Scientist: The surface this nanobody covers is a stretch of helix and nearby loops, mixing hydrophobic and charged side chains, on an HRDC domain-containing protein from Pseudomonadota.

The target is: MSRRQAGHFDDPDSERLWEALRSCRRRIAEEQGVPPYVIFHDTTLMAMVEARPRSLSEMSGISGVGARKLELYGGEFIAAIAEHEIGYEDPP

The starting nanobody is: QVQLQESGGGLVQAGGSLRLSCAASGRTNSDYIIGWFRKAPGKEREFVAAIIWDTDFAYYADSVKGRFAFSRDNAKNTVYLQMNSLKPEDTAVYYCVAKDISYGSRSRGGRKRYWGQGTQVTVSS

A model of the two together, with the target as the first chain:
Amino acid sequence: MSRRQAGHFDDPDSERLWEALRSCRRRIAEEQGVPPYVIFHDTTLMAMVEARPRSLSEMSGISGVGARKLELYGGEFIAAIAEHEIGYEDPP
Amino acid sequence: QVQLQESGGGLVQAGGSLRLSCAASGRTNSDYIIGWFRKAPGKEREFVAAIIWDTDFAYYADSVKGRFAFSRDNAKNTVYLQMNSLKPEDTAVYYCVAKDISYGSRSRGGRKRYWGQGTQVTVSS
């Protein structure tokens, strides 16, 4: 149903993580009544896909994640990444 | 190659407890995320909980927070999911899953997820 033929990442697993992080951002942005880029820019989310931070310390090293945004949103995005890492996509 | 063996499922009355085990064999000294998904008839597979092996940092779905808890035994390469205050809604086949999340983020997008065969948990009212 939601299969993509091309996207920001050639790796399908990374593309699914990208989509999950965008969904997480959209939910928070809607709750706060702000545009999504106020939460994090696309480039910041893409850096999260590449680094897949596992802790607030690792998250703090990502460009675009300042101390305030880390405090406000860091835990929620780390949780989204962790849930994705063990994912429920079809096993081989 | 990692192999996962689940155990600890069964039939229990509402309000009761079970402890699931997931034994991992073939694991090297890599950092793993290990967790549980569950599948009930007519529903999509649902994330339950996960733990990062080396840090003991655990994540729980909202529906199980406060009722389910991880523990582990490094000598046996086993994680445990203590399930307390069980509800009929917890009835499902529970699958253990693991993925190597060690340093080297570029390669993590292509790493294999390992799944167990599942263990049935049935909670009667």
């Amino acid at each position: 149903m939601s299969r993509r033929q091309a996207g920001h990442f050639d790796d399908p697993d990374s593309e699914r993580l990208w989509e999950a992080l965008r969904s997480c951002r959209r939910r928070i942005a809607e709750e706060q009544g702000v545009p999504p880029y106020v939460i994090f820019h696309d480039t910041t989310l893409m850096a999260m896909v590449e680094a897949r931070p596992r802790s607030l310390s690792e998250m703090s090293g990502i460009s675009g994640v300042g101390a305030r945004k880390l405090e406000l949103y860091g835990g929620e995005f780390i949780a989204a990444i962790a849930e994705h890492e063990i994912g429920y996509e079809d096993p081989p | 190659q990692v192999q996962l063996q689940e155990s600890g499922g069964g039939l229990v009355q509402a309000g009761g407890s079970l402890r699931l085990s997931c034994a991992a064999s073939g694991r090297t000294n890599s950092d793993y995320i290990i967790g549980w998904f569950r599948k009930a008839p007519g529903k999509e597979r649902e994330f339950v909980a996960a733990i990062i092996w080396d840090t003991d940092f655990a994540y729980y779905a909202d529906s199980v927070k406060g009722r389910f808890a991880f523990s582990r035994d490094n000598a046996k390469n086993t994680v445990y999911l203590q399930m307390n205050s069980l509800k009929p809604e917890d009835t499902a086949v529970y699958y253990c899953v693991a993925k190597d999340i060690s340093y080297g983020s570029r390669s993590r997008g292509g790493r294999k997820r390992y799944w167990g065969q599942g263990t049935q948990v049935t909670v009667s009212s």

Colleague: Every structure and outcome here is computed, not measured. Numbering runs sequentially along each chain, with no antibody scheme. Changes are always in the binder, and the residues they contact are the target's. The incumbent is the best design so far.

Scientist: Take Asp54→Arg + Ser105→Pro. Asp54 in CDR2 has no steady contact, and Ser105 in CDR3 grazes Glu50. Which way does binding move?

Colleague: Neither way, by prediction, so the starting design stays. The binder's new arginine finds no steady partner, while proline rests against Glu50, Ala51 and Arg52.

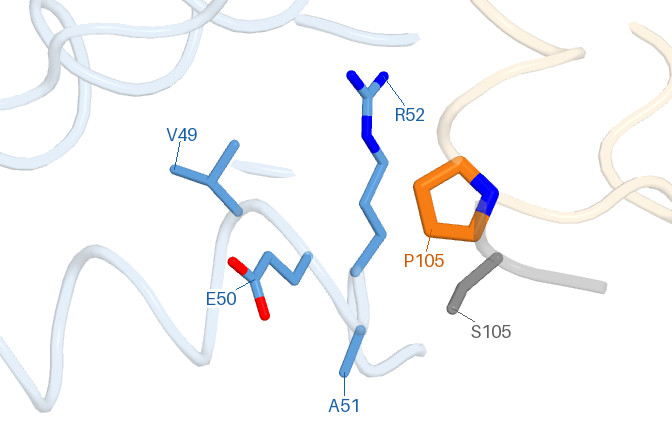
Ser105→Pro beside target Glu50, Ala51 and Arg52, with the old side chain gray, the new one orange and target residues blue. Throughout, dashed lines are the polar contacts of just the one model drawn; some don't hold up in repeat predictions, and the text doesn't count them.

Scientist: Before I order Ser105→Ala at that same lightly touching position, does it hurt binding?

Colleague: Yes, predicted binding suffers. The variant has no reliable pose, so contacts cannot explain why.

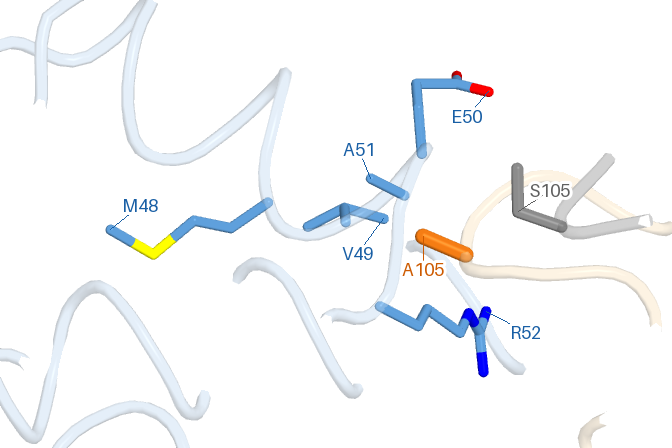
Ser105→Ala, laid onto the earlier design's pose, near target Glu50, Ala51 and Arg52.

Scientist: Ile52 in CDR2 packs against Arg54, and Ile101 in CDR3 against Arg54 and Glu85. Does Ile52→Tyr + Ile101→Leu bind less or more avidly?

Colleague: More avidly, as modelled, and it becomes the incumbent. The pose shifts: tyrosine covers Arg54 and Ala82, while leucine keeps Glu85. Binder Asp54 and Arg106 gain salt bridges to Arg54 and Glu50, and Ser105 hydrogen-bonds to Ser14. The broad ring may fill the surface better, but this pair cannot separate the credit.

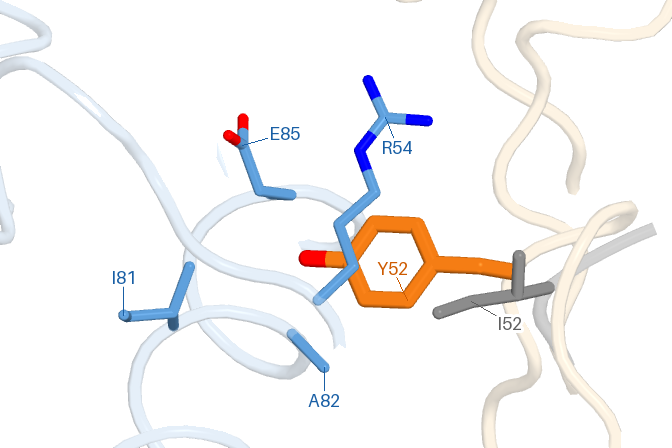
Ile52→Tyr near target Arg54, Ile81, Ala82 and Glu85.

Scientist: Lys99 in CDR3 hydrogen-bonds to the backbone of Glu85 and Tyr88. What direction does Lys99→Ala take?

Colleague: Predicted binding holds level, and the incumbent stays. Alanine packs against Ile86, perhaps offsetting the lost bonds.

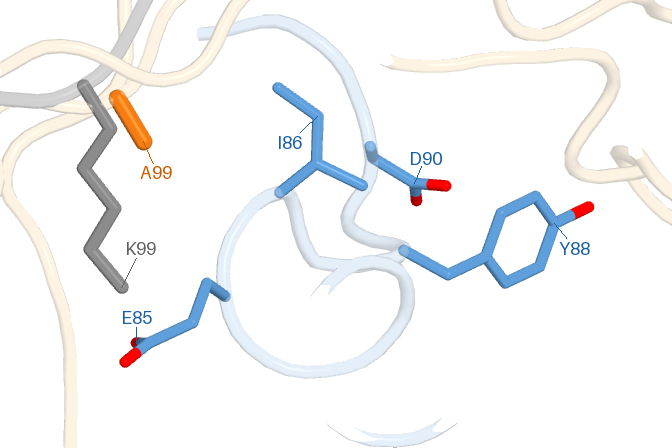
Lys99→Ala near target Glu85, Ile86 and Tyr88.

Scientist: Binder Asp54 pairs with target Arg54, and Arg111 in CDR3 bridges Asp13 and Glu85, close to Arg52. Would Asp54→Glu + Arg111→His hurt?

Colleague: Yes, binding is expected to suffer. Glutamate keeps the bridge, but histidine makes no steady contact, and binder Ser105 and Arg106 lose their links to Ser14 and Glu50. Neither change can be blamed alone.

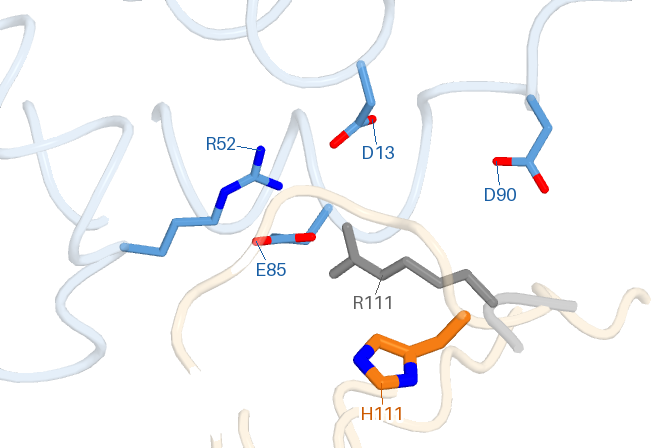
Arg111→His near target Asp13, Arg52, Glu85 and Asp90.

Scientist: Tyr59 in CDR2 lies across Ile78, Ala79 and Ala82 and hydrogen-bonds to Arg54's backbone. Is Tyr59→Ala less or more avid?

Colleague: Far more avid in the prediction, making it the incumbent. Alanine touches only Ala79, but binder Tyr52 now hydrogen-bonds to Ala82's backbone, and binder Thr55 to Arg54's. Removing the ring probably lets the rest of CDR2 settle against the target.

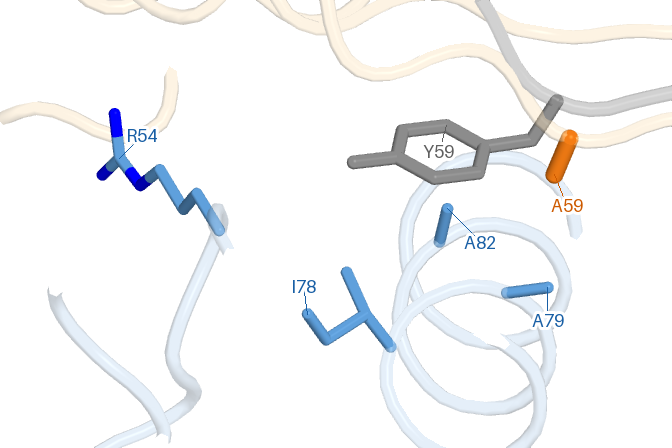
Tyr59→Ala near target Arg54, Ile78, Ala79 and Ala82.

Scientist: Arg113 in CDR3 hydrogen-bonds to Ile86's backbone and forms a salt bridge with Glu89. Where does Arg113→Phe take binding?

Colleague: Downward, by prediction. Phenylalanine packs against Ile86 and Tyr88 but makes neither polar link, and binder Tyr52 loses its hydrogen bond. Hydrophobic contact seems a poor substitute at this acidic edge.

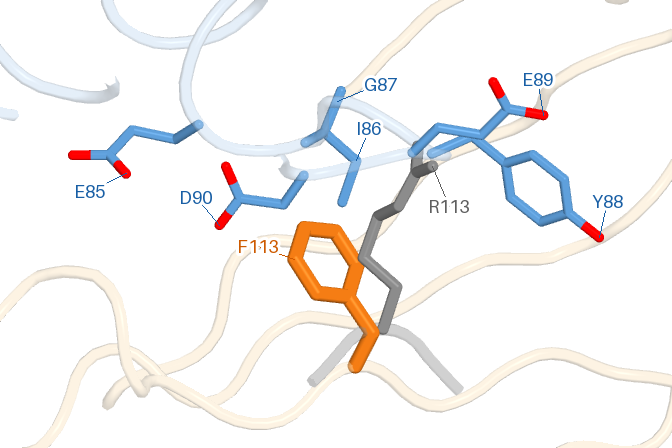
Arg113→Phe near target Ile86, Tyr88 and Glu89.

Scientist: Leu101 now rests on Arg54 and Glu85. Is there any harm in reverting with Leu101→Ile?

Colleague: No, it is computed to be essentially neutral, so leucine stays. Isoleucine only brushes those residues. That hints that Tyr52 drove the earlier paired gain, though the background has since changed.

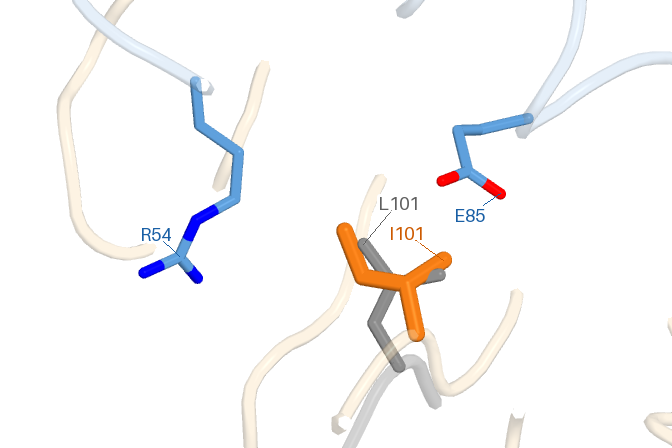
Leu101→Ile near target Arg54 and Glu85.

Scientist: Arg111 currently bridges Asp13 and Asp90, near the like charge of Arg52. Is Arg111→Gly less or more avid?

Colleague: About equally avid, as modelled, and it is not kept. Glycine just grazes Glu89. The bridges may be worth little because water competes for them, or because repulsion from Arg52 offsets them.

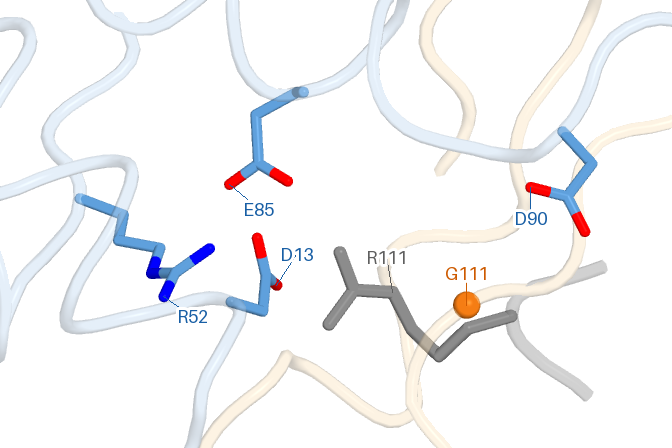
Arg111→Gly near target Asp13, Arg52, Glu85 and Asp90.

Scientist: Asp54→Lys reverses the binder charge paired with target Arg54. Which direction results?

Colleague: No real movement is predicted, and aspartate stays. Lysine puts like charges together with no evident cost, so this bridge also looks dispensable.

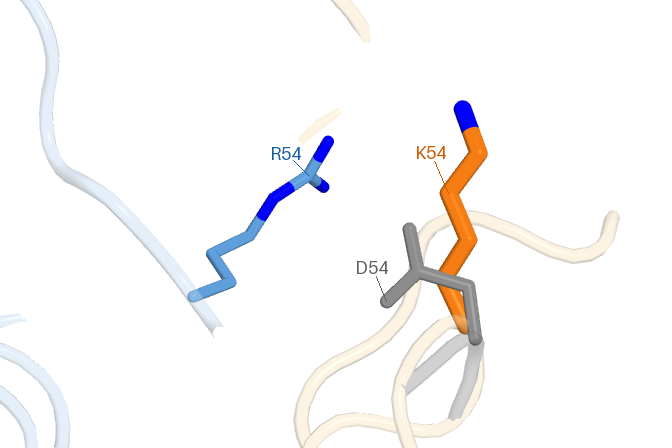
Binder Asp54→Lys beside target Arg54.

Scientist: Thr55 in CDR2 hydrogen-bonds to Arg54's backbone and packs against Arg54 and Ser55. Does Thr55→Trp hurt?

Colleague: Yes, predicted binding suffers badly. Tryptophan reaches Ile78 and hydrogen-bonds to Ser55, but the backbone bond goes, as do binder Tyr52's hydrogen bond and Asp54's bridge. Its bulk probably unseats CDR2.

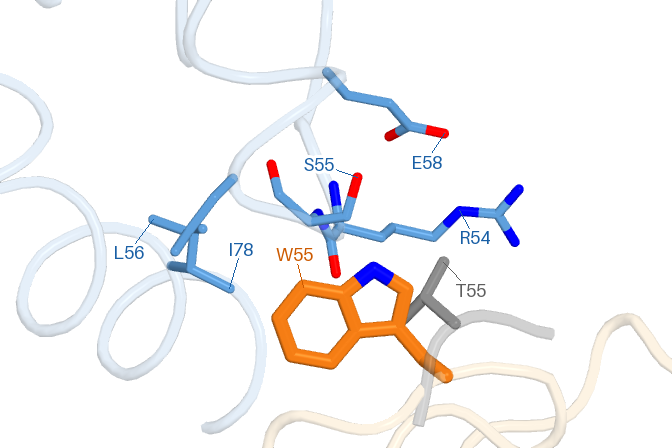
Thr55→Trp near target Arg54, Ser55 and Ile78.

Scientist: Phe57 in CDR2 covers Gly75, Ile78 and Ala79, while Arg113 holds Ile86 and Glu89. Is Phe57→Tyr + Arg113→Ala less or more avid?

Colleague: Far less avid, by prediction. Tyrosine moves toward Ser55 and Leu56, keeping Ile78, and alanine scarcely reaches its partners. Binder Tyr52 and Thr55 lose their bonds to the target backbone. Either change could be responsible.

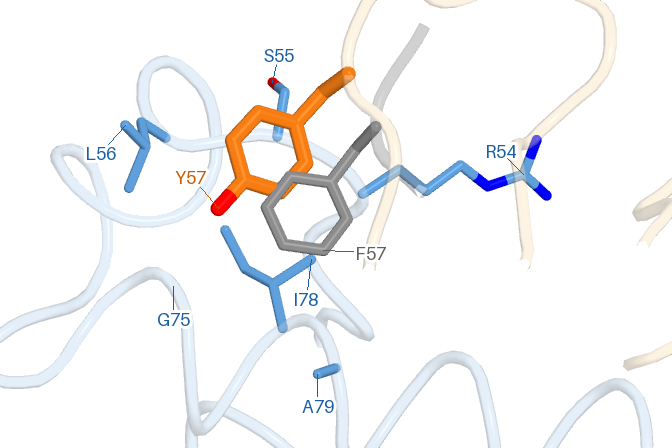
Phe57→Tyr near target Ser55, Leu56, Gly75, Ile78 and Ala79.

Scientist: Leu101 lies against Arg54 and Glu85. Which way does binding go with Leu101→Glu?

Colleague: Steeply down in the prediction. Glutamate sits near the like-charged Glu85, the pose shifts, and binder Tyr52 loses its hydrogen bond. Repulsion is the likely cause, since both uncharged side chains are accepted here.

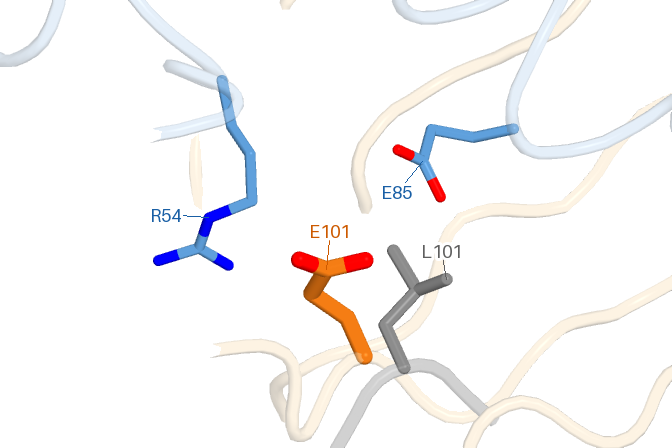
Leu101→Glu near target Arg54 and Glu85.

Scientist: Before I order Arg113→Tyr, replacing the arginine that holds Ile86's backbone and Glu89, does it hurt?

Colleague: Yes, modelled binding weakens. Tyrosine hydrogen-bonds to the backbone of Glu85 and Ile86 and packs against Ile86 and Glu89, but forms no salt bridge. With both aromatics falling short, positive charge probably matters here.

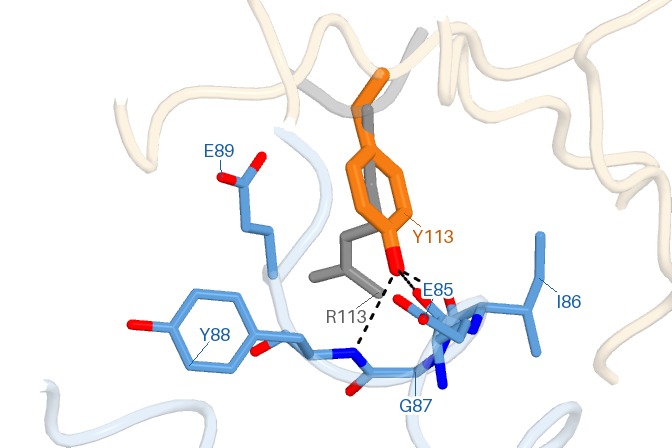
Arg113→Tyr near target Glu85, Ile86 and Glu89.

Scientist: Ala98 in CDR3 hardly touches Ile86, and Arg111 bridges Asp13 and Asp90. Is Ala98→Ile + Arg111→Lys less or more avid?

Colleague: Equally avid, by prediction, so neither is kept. Isoleucine adds no real contact, and lysine makes only a backbone hydrogen bond with Asp90. Again those bridges seem optional.

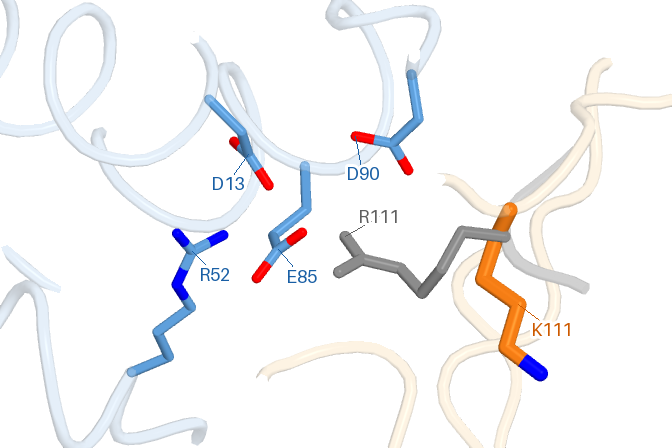
Arg111→Lys near target Asp13, Arg52, Glu85 and Asp90.

Scientist: Tyr52 packs against Arg54 and Ala82 and bonds to the latter's backbone, while Arg113 grips Ile86 and Glu89. What is the direction for Tyr52→Ala + Arg113→Val?

Colleague: Sharply downward, as computed. Alanine barely reaches the target, valine only packs against Glu89, and the pose shifts, pulling binder Asp54 and Thr55 off Arg54. Two likely anchors go together, so their shares are unknown.

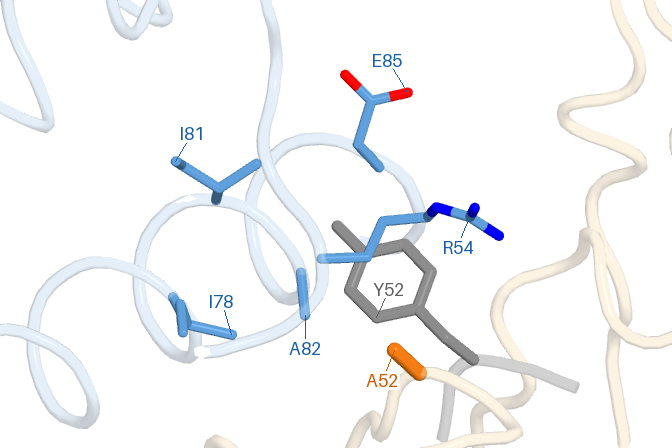
Tyr52→Ala near target Arg54, Ala82 and Glu85.

Scientist: Would Leu101→Glu + Arg113→Lys hurt? The leucine touches Arg54 and Glu85, the arginine Ile86 and Glu89.

Colleague: Yes, predicted binding suffers, though less than with Leu101→Glu alone. Lysine keeps both of arginine's polar links, but glutamate again meets Glu85, and the shifted pose breaks CDR2's bonds to the target backbone. Glutamate is the likelier culprit; the contacts do not explain the milder loss.

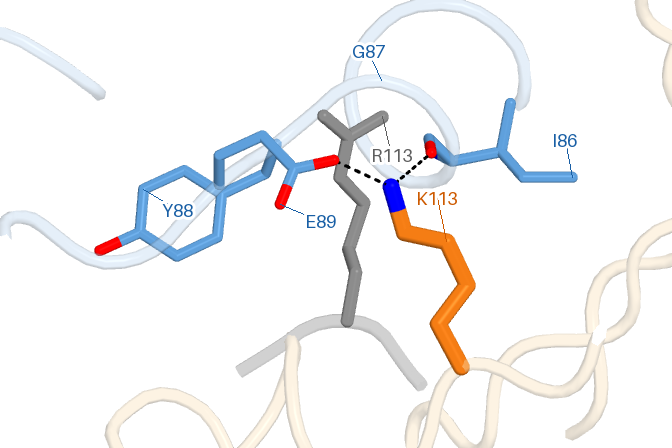
Arg113→Lys near target Ile86, Tyr88 and Glu89.

Scientist: Ser105 now lies against Asp13. Is Ser105→Pro, on its own, less or more avid?

Colleague: More avid, as modelled, and it becomes the incumbent. Proline packs against both Asp13 and Arg52, and its ring may steady CDR3 in a way alanine cannot. Its earlier neutral showing came with another change and a different pose.

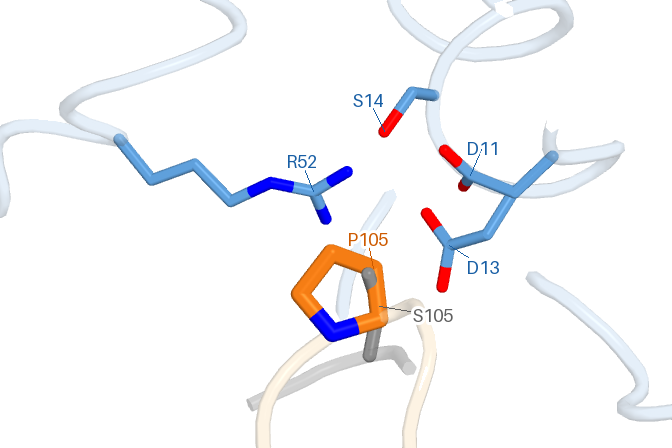
Ser105→Pro near target Asp11, Asp13, Ser14 and Arg52.

Scientist: Binder Asp54 still pairs with target Arg54. Which way does Asp54→Arg move binding?

Colleague: Predicted binding stays about level, so aspartate remains. The new arginine sits near target Arg54 but bridges to Glu58, plausibly trading one partner for another.

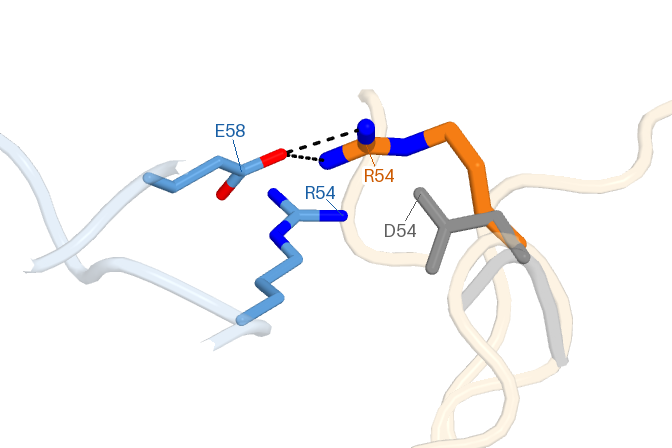
Binder Asp54→Arg near target Arg54 and Glu58.

Scientist: Which design is best overall?

Colleague: The one carrying Ile52→Tyr + Tyr59→Ala + Ile101→Leu + Ser105→Pro. It is predicted to bind far better than the start, with a confidently modelled interface.

Its sequence is: QVQLQESGGGLVQAGGSLRLSCAASGRTNSDYIIGWFRKAPGKEREFVAAIYWDTDFAAYADSVKGRFAFSRDNAKNTVYLQMNSLKPEDTAVYYCVAKDLSYGPRSRGGRKRYWGQGTQVTVSS

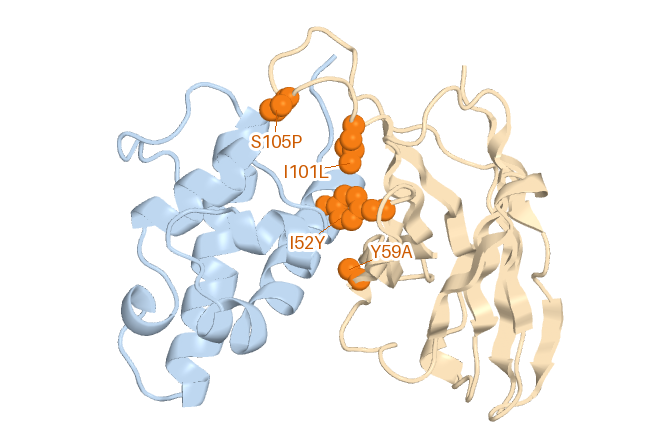
The final complex, target pale blue and binder pale orange, with side chains that differ from the start as orange spheres.

Scientist: So what does this target want from a binder?

Colleague: The predictions favor a hydrophobic cradle for target Ile86, supplied by binder Ile33, Phe37, Phe47, Ala50 and Val97, though none of those is varied here. They favor a snug CDR2: Tyr52 and a compact Thr55 bonding to the target backbone, Phe57 over Ile78 and Ala79, and a small residue at 59. In CDR3 they favor leucine or isoleucine at 101, proline at 105, and a long positive side chain at 113 facing Glu89.

Binder positions 54, 99 and 111 tolerate substantial single changes despite their polar contacts. What the predictions disfavor is bulk at 55 or 59, an acid at 101 beside target Glu85, and an aromatic in place of Arg113.